# Fitting an antibody to a winged helix-turn-helix regulator

A tyrosine on one of the target's helices is the landmark of this site, with the starting antibody's leucine, isoleucine and proline gathered against its ring. The target is a winged helix-turn-helix transcriptional regulator from Bacillota, possibly one domain of it, and the binder is an antibody Fv.

Target: MGDLEKKLITDEFNENERKILAYLYSNGRITVKKASEIIEMSDATARKLLRALVDKEVLCWHGNSKRDPRQYYTLISE

Starting Fv: VH: QVQLKESGPGILQPSQTLSLTCSFSGFSLSIDILSLSWIRQPSGKGLEWLAHIIFYVGKDYNPSLKSRLKISKDTSNNQVFLKITSVDTADTATYYCVQGPFEYWGQGTSVTVSS VL: DIVLTQSPGSLAVSLGQRATISCRASESDGDPGDSFMHWYQQKPGQPPKLLIYRASNRASGIPDRFSGSGSRTDFTLTINPVEADDVATYYCQQNWDDYRTFGAGTKLEIK

Folding the sequences together gives this model.
């Protein structure tokens, strides 16, 4: 409940970021493909958005390499 | 305290559409992150996830049943709906409404598809 | 689609002993630290109840004699010591691939 719910109700995140965070709260992980689907934008746009959230220390990237077909993103654990 | 209550037709005939309603209350989380799922259980058997809806985001369906399922919401009345088209006897089960991510379960509603 | 295979299908355990229930996934459940495997208890005539989330975290109000472990494809629920109140069917459940799949269940009985 704590920090994520507080972040979702602030103006810190735009609409597409909020959708990604709400999905992560419910599902625990997200791929570029799923992010692209829920924000209804290209894979490139979704990847840029996910990377920005990693840079903000909101998300953590998981994978063996940039080409890993199983790569995904999670909320950073506290 | 979160409360979930399922309602449905009880009995219906093959080829009809099953319509289920989940009425929910008592949640302390923002509606934006509310997630509700439908899960069914035939008598004496295991659990099968059917669909979920994340209110701010959208819906996902069990891929083996996707062509027959439609989940929807009515935010103003605190209800979530599931429709299952073209039912047959394999759809006979107890149907549960479940709130995630902490998984509060309703009591279930029994549905029988008579032959 | 990910298939979950639980074993055994049933087991009988004496009061005070250890019960061990296995769940094997047909595909990997991600990195070891981010397992998306959950365990539920269902007593007769009741809906399921969440016991363990993300492989090893006890849900609110669950006593510490219930524990979960495992990663990738192999997961275990341990009940130690077993008490009479633990007579139930136990299900594993995953949500790795944006969907949710349950194991077939394991019935625990007291002998």
């Amino acid at each position: 409940m704590g920090d994520l719910e507080k972040k979702l109700i602030t103006d810190e995140f735009n609409e597409n970021e909020r959708k990604i965070l709400a999905y992560l709260y419910s599902n625990g992980r997200i791929t570029v493909k799923k992010a692209s689907e829920i924000i209804e934008m290209s894979d490139a746009t979704a990847r840029k958005l996910l990377r920005a959230l990693v840079d903000k220390e909101v998300l953590c990237w998981h994978g063996n390499s940039k080409r890993d077909p199983r790569q995904y993103y999670t909320l950073i654990s506290e | 305290q979160v409360q979930l209550k399922e309602s449905g037709p009880g009995i219906l005939q093959p080829s009809q559409t099953l319509s289920l309603t989940c009425s929910f209350s008592g949640f302390s989380l923002s509606i934006d992150i509310l997630s509700l799922s439908w899960i069914r259980q035939p008598s004496g058997k295991g659990l099968e996830w059917l669909a979920h809806i994340i209110f701010y985001v959208g819906k996902d369906y069990n891929p083996s049943l996707k062509s027959r399922l439609k989940i929807s919401k009515d935010t103003s009345n605190n209800q979530v709906f599931l429709k299952i088209t073209s039912v047959d006897t394999a759809d006979t089960a107890t149907y549960y409404c479940v709130q995630g991510p902490f998984e509060y379960w309703g009591q279930g509603t029994s549905v029988t598809v008579s032959s | 689609d990910i298939v979950l295979t639980q074993s055994p299908g049933s087991l009988a355990v004496s009061l005070g002993q250890r019960a061990t229930i296995s769940c094997r996934a047909s595909e990997s459940d991600g990195d070891p630290g981010d397992s998306f495997m959950h365990w539920y208890q269902q007593k007769p005539g009741q809906p399921p109840k969440l016991l363990i989330y993300r492989a090893s975290n006890r849900a609110s109000g669950i006593p510490d004699r219930f524990s979960g472990s495992g990663s990738r494809t192999d997961f275990t629920l341990t009940i130690n010591p077993v008490e009479a109140d633990d007579v139930a069917t136990y299900y594993c459940q995953q949500n790795w691939d944006d969907y949710r799949t349950f194991g077939a269940g394991t019935k625990l009985e007291i002998k």

That tyrosine is Tyr25. The heavy chain covers its helix and nearby Glu5 and Leu8, while the light chain meets the Gly28–Arg29 loop and strand residue Tyr72. Numbering is sequential along each chain, with no antibody scheme applied.

Every structure and binding effect here is computed, and none is measured. Each trial mutates the template, the best design so far, and is compared with it.

## Light-chain D97W

Problem: What happens when a CDR-L3 aspartate becomes tryptophan?

Solution: Predicted affinity is about the same, and the template stays. Asp97 only grazes the target's Arg29, whereas tryptophan lies against Arg29, Thr31 and Tyr72. Heavy-chain contacts with Glu5, Arg18 and Lys19 disappear, perhaps cancelling the gain.

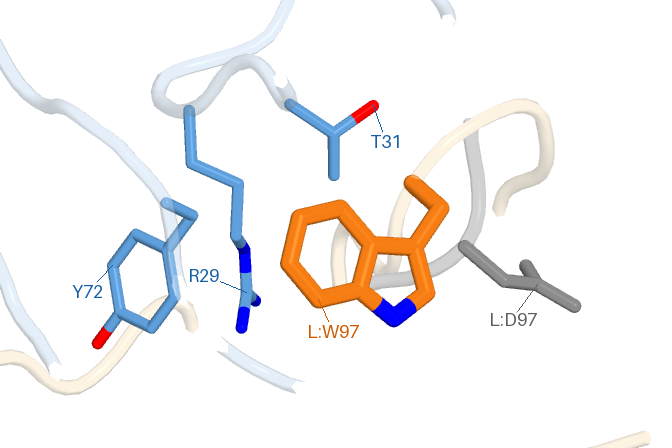
Light-chain D97W beside Arg29, Thr31 and Tyr72, with the old side chain gray, the new one orange and target residues blue. Here and below, any dashes link polar atoms that lie close in one sampled model; the text follows the consensus of the predictions, so the two can differ.

## Heavy-chain P101F

Problem: How does phenylalanine compare with proline in CDR-H3?

Solution: It is predicted to weaken binding and is dropped. Pro101 rests on the target's Tyr25, but the mutant cannot be placed reliably. Proline's compact ring and constrained backbone may both matter.

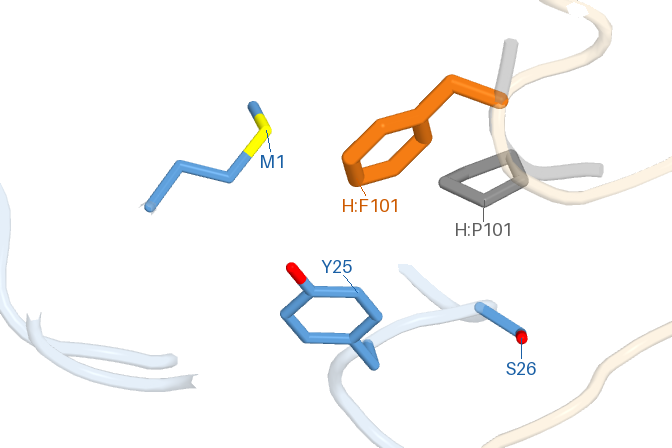
Heavy-chain P101F with target Met1, Tyr25 and Ser26.

## Light-chain D31E and F36Y

Problem: What do a longer acid and an added hydroxyl do in CDR-L1?

Solution: Predicted binding hardly changes, so neither is kept. Asp31's backbone hydrogen bond to the target's Tyr72 gives way to glancing contacts with His62 and Tyr72. Tyr36 keeps phenylalanine's packing on target Gly28, though not on Arg29.

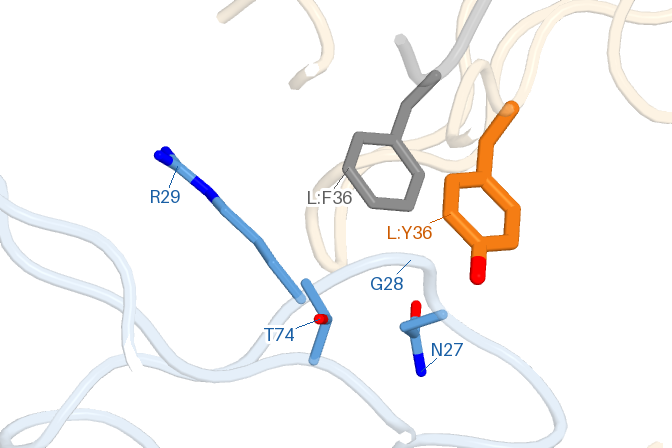
Light-chain F36Y with target Asn27, Gly28, Arg29 and Thr74.

## Heavy-chain I33A and light-chain G30I

Problem: What if CDR-H1 loses bulk while CDR-L1 gains it?

Solution: The pair is predicted to destabilize the complex and is discarded. In the template, Ile33 packs against the target's Leu8, Ala22 and Tyr25, and Gly30 skims Tyr72. The mutant's pose is uncertain. Alanine may leave a hydrophobic gap, or isoleucine may strain the light-chain loop.

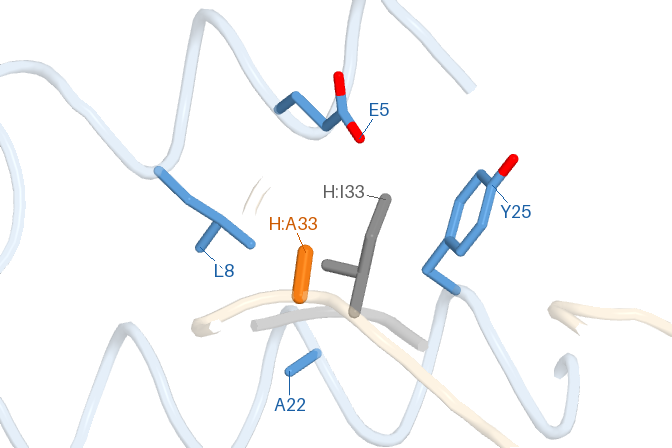
Heavy-chain I33A with target Glu5, Leu8, Ala22 and Tyr25.

## Heavy-chain I33L

Problem: Does moving a side-chain branch in CDR-H1 matter?

Solution: Predicted affinity increases, and I33L enters the template. Leucine keeps the target's Leu8 and Tyr25 and meets Glu5 in place of Ala22. It is just as hydrophobic as isoleucine, so shape is the likely difference.

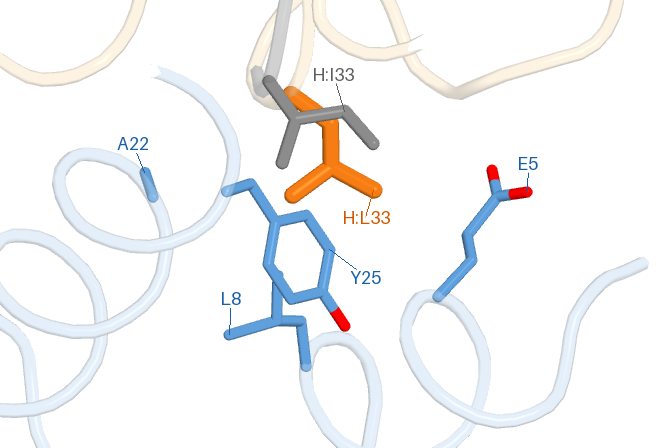
Heavy-chain I33L with target Glu5, Leu8, Ala22 and Tyr25.

## Heavy-chain S35L and light-chain G33V

Problem: How do aliphatic replacements for two small CDR-H1 and CDR-L1 residues fare?

Solution: The modelled interface improves, and both carry forward. Leu35 gives up serine's hydrogen bond to the target's Ser26, and light-chain position 33 has no lasting contact either way. A few other contacts fade, but light-chain Asn95 now bonds to the Ser26 backbone, and both Asn95 and Trp96 pair backbones with target Gly28. The benefit may thus be indirect, and neither mutation can be credited alone.

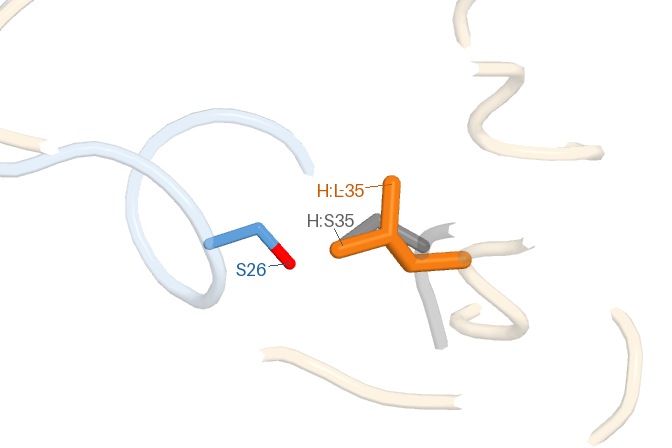
Heavy-chain S35L with target Ser26.

## Light-chain W96V and R100F

Problem: What follows when CDR-L3 trades tryptophan for valine and arginine for phenylalanine?

Solution: Predicted affinity decreases sharply, and the template stands. Trp96 pairs backbones with the target's Gly28 and Arg29 and packs on both, plus Tyr72 and Thr74. Arg100 hydrogen-bonds to target Asn27 and the Ser26 backbone. No dependable pose emerges for the mutant, but valine cannot span that surface, and phenylalanine's ring cannot donate those bonds.

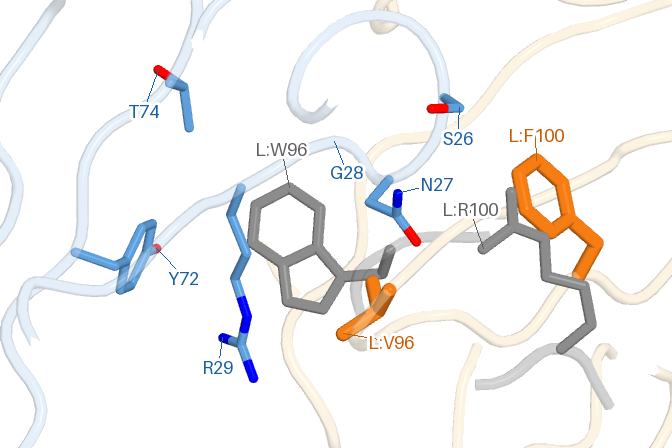
Light-chain W96V and R100F with target Ser26, Asn27, Gly28, Arg29, Tyr72 and Thr74.

## Heavy-chain L29F and L35I

Problem: What if two CDR-H1 leucines become phenylalanine and isoleucine?

Solution: This variant is predicted to bind more weakly and is set aside. Ile35 sits closer against the target's Ser26 than leucine does, but Phe29 loses Leu29's packing on Tyr25. The rigid ring may fit poorly there.

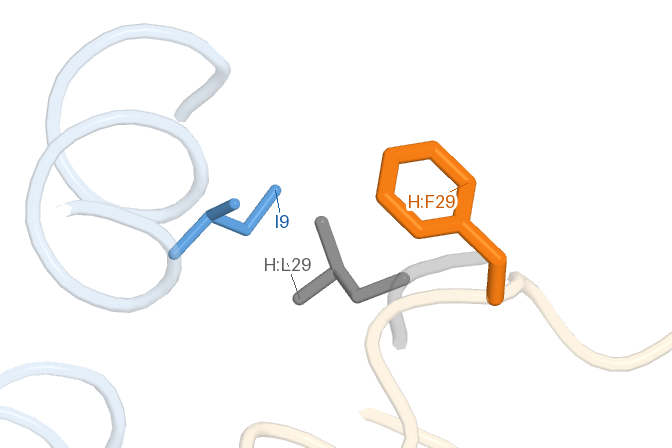
Heavy-chain L29F near target Ile9, with the old binder laid onto the new pose.

## Heavy-chain L29Y and light-chain W96Y

Problem: How does tyrosine serve in both CDR-H1 and CDR-L3?

Solution: The modelled interface deteriorates badly, and neither is retained. Tyr29 merely brushes the target's Glu5 and Tyr25, losing leucine's packing. Tyr96 packs only on target Arg29, without tryptophan's backbone bonds or wider reach. Either loss could contribute.

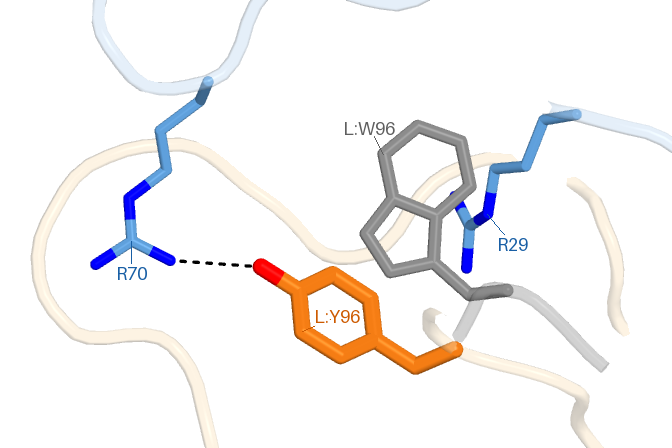
Light-chain W96Y with target Arg29 and Arg70, the old binder laid onto the new pose.

## Light-chain R54K and D97Y

Problem: What comes of lysine in CDR-L2 alongside tyrosine in CDR-L3?

Solution: The pair is predicted to destabilize the complex greatly and is dropped. Neither residue at position 54 holds a steady contact. In this template Asp97 forms a salt bridge with the target's Arg29; tyrosine offers only packing, and light-chain Trp96 loses its backbone bond to Arg29. The earlier, neutral D97W had no such bridge to break, which may explain the contrast.

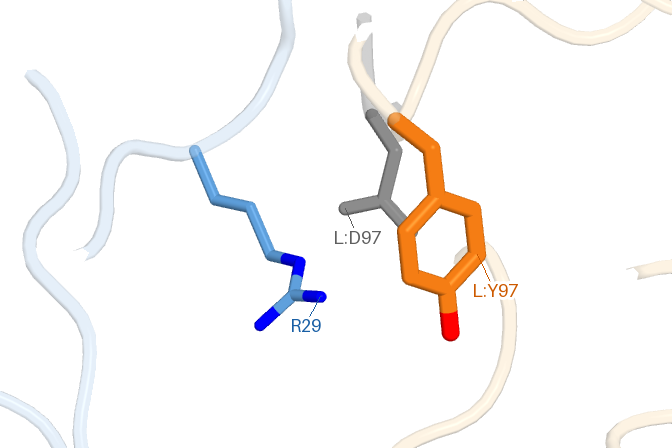
Light-chain D97Y with target Arg29.

## Heavy-chain L29T and D60E

Problem: What do threonine in CDR-H1 and glutamate in CDR-H2 change?

Solution: Predicted affinity holds roughly level, as the template remains in place. Thr29 preserves packing on the target's Tyr25 and adds a hydrogen bond to Glu5. Glu60 keeps the salt bridge to target Lys34, so both original roles appear covered.

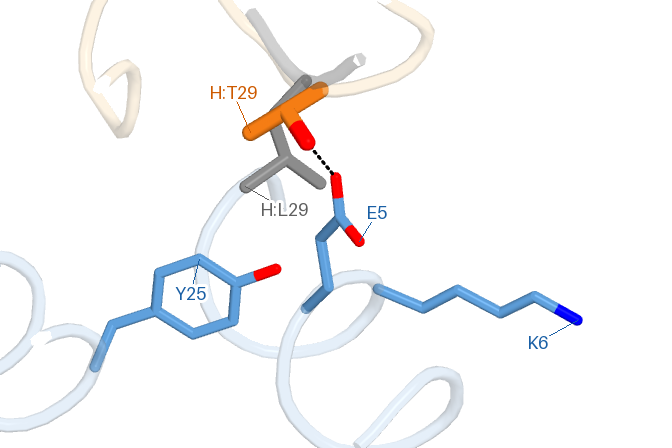
Heavy-chain L29T with target Glu5, Lys6 and Tyr25.

## Light-chain G30S

Problem: What difference does serine make in place of a CDR-L1 glycine?

Solution: It is predicted to weaken binding severely and is rejected. Glycine grazes the target's Arg70 and serine grazes Tyr72, which hardly explains the drop. The loop may need a backbone shape that only glycine adopts easily, consistent with the earlier G30I variant.

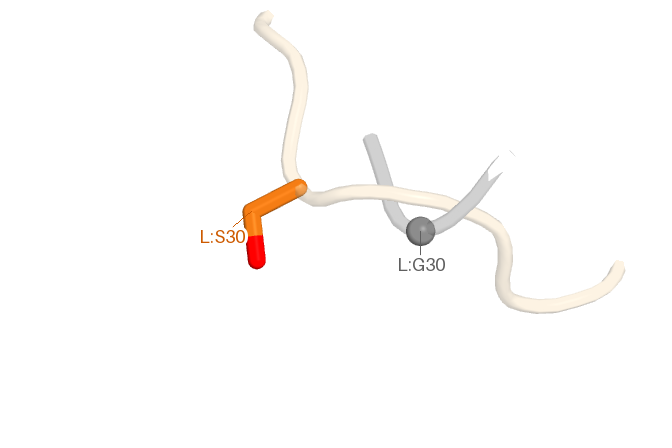
Light-chain G30S, with the old binder laid onto the new pose and no target residue close enough to draw.

## Heavy-chain L35Y and light-chain R54Y

Problem: How do tyrosines fare in CDR-H1 and CDR-L2?

Solution: Predicted affinity decreases steeply, so both are discarded. Tyr35 packs on the target's Ser26, which leucine only skims, and bonds to its backbone. Tyr54 comes just within reach of Gly28. However, light-chain Asn95 loses its bonds to both residues, and heavy-chain Leu29 leaves Tyr25. The added bulk may displace more valuable contacts.

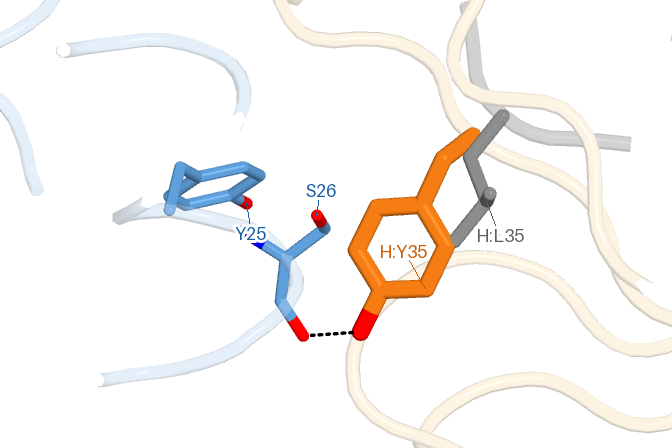
Heavy-chain L35Y with target Tyr25 and Ser26.

## Heavy-chain L33F and light-chain D29W

Problem: What do aromatic rings do at these CDR-H1 and CDR-L1 positions?

Solution: The modelled interface deteriorates, leaving the template unchanged. Phe33 keeps leucine's contact with the target's Ala22 and reaches Leu8 and Arg18, but heavy-chain Leu29 and Tyr56 lose their packing. Trp29 lies on target Thr31 and Arg70, giving up aspartate's salt bridge to Arg29. The new packing apparently cannot offset these losses.

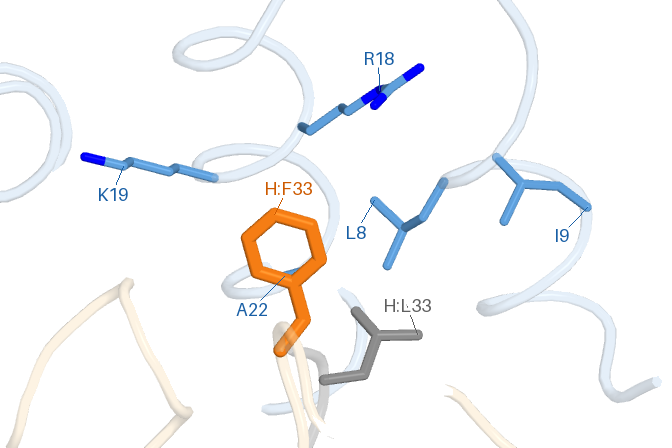
Heavy-chain L33F with target Leu8, Ile9, Arg18, Lys19 and Ala22.

## Heavy-chain D32I and light-chain F36Y

Problem: What if a CDR-H1 aspartate becomes isoleucine while CDR-L1 gains a hydroxyl?

Solution: The design is predicted to bind more tightly, and both join the template. Asp32 has no stable contact, whereas isoleucine packs on the target's hydrophobic Leu8, and heavy-chain Ser30 settles against Glu5. Tyr36 rests on target Gly28 as phenylalanine does. D32I is the more plausible cause, though it is never tested alone.

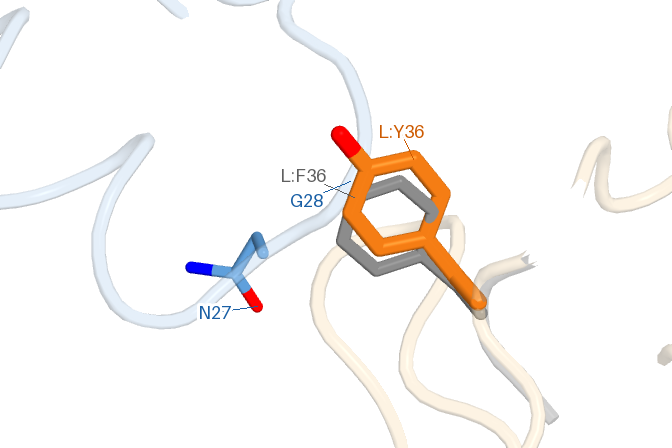
Light-chain F36Y with target Asn27 and Gly28.

## Heavy-chain L33Y and light-chain W96L

Problem: What happens when CDR-H1 gains a ring and CDR-L3 loses its tryptophan?

Solution: Much weaker binding is predicted, and neither is kept. Leu33 packs on the target's Glu5, Leu8, Ala22 and Tyr25, while Trp96 spans Gly28, Arg29, Tyr72 and Thr74. With no trustworthy mutant pose, crowding by tyrosine and lost coverage by leucine are only possibilities.

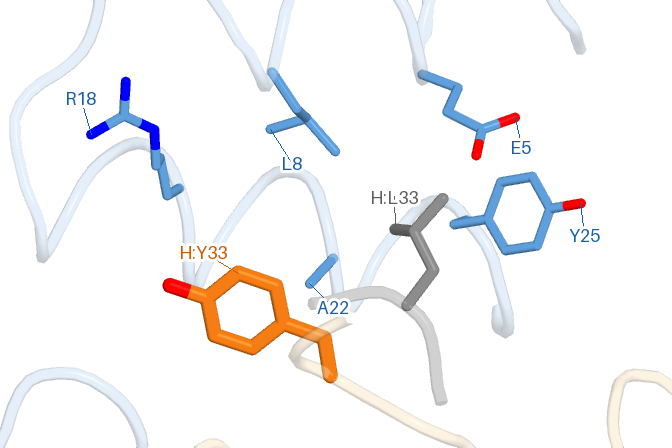
Heavy-chain L33Y with target Glu5, Leu8, Arg18, Ala22 and Tyr25, the variant laid onto the earlier design's pose.

## The final design

The best design carries heavy-chain D32I, I33L and S35L with light-chain G33V and F36Y. It is predicted to bind far more tightly than the starting Fv, with a confidently modelled interface.

Final Fv: VH: QVQLKESGPGILQPSQTLSLTCSFSGFSLSIILLLLSWIRQPSGKGLEWLAHIIFYVGKDYNPSLKSRLKISKDTSNNQVFLKITSVDTADTATYYCVQGPFEYWGQGTSVTVSS VL: DIVLTQSPGSLAVSLGQRATISCRASESDGDPVDSYMHWYQQKPGQPPKLLIYRASNRASGIPDRFSGSGSRTDFTLTINPVEADDVATYYCQQNWDDYRTFGAGTKLEIK

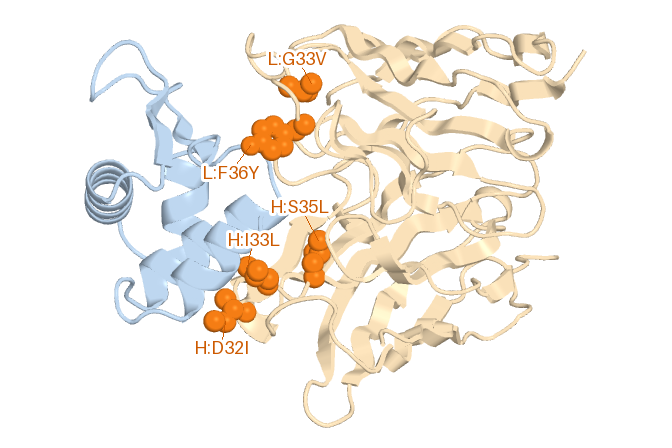
The final complex, with the target pale blue, the binder pale orange and side chains that differ from the start as orange spheres.

## What this target wants

On the helices, the predictions favor moderately sized side chains: heavy-chain Ile32 and Leu33 over the target's Leu8, and heavy-chain Pro101 and Leu29 (or threonine) against Tyr25. Heavy-chain position 60 suits an acid facing Lys34.

At the target's loop, they favor light-chain Trp96 for its broad ring, Asn95 and Arg100 for hydrogen bonds along Ser26 to Gly28, and acids such as Asp31 and Asp97 near Arg29.

They argue against replacing light-chain Gly30 or putting phenylalanine at heavy-chain 101. Aromatics at heavy-chain 29, 33 and 35, and any replacement of light-chain Trp96, also look unfavorable, although those are only tested alongside other mutations.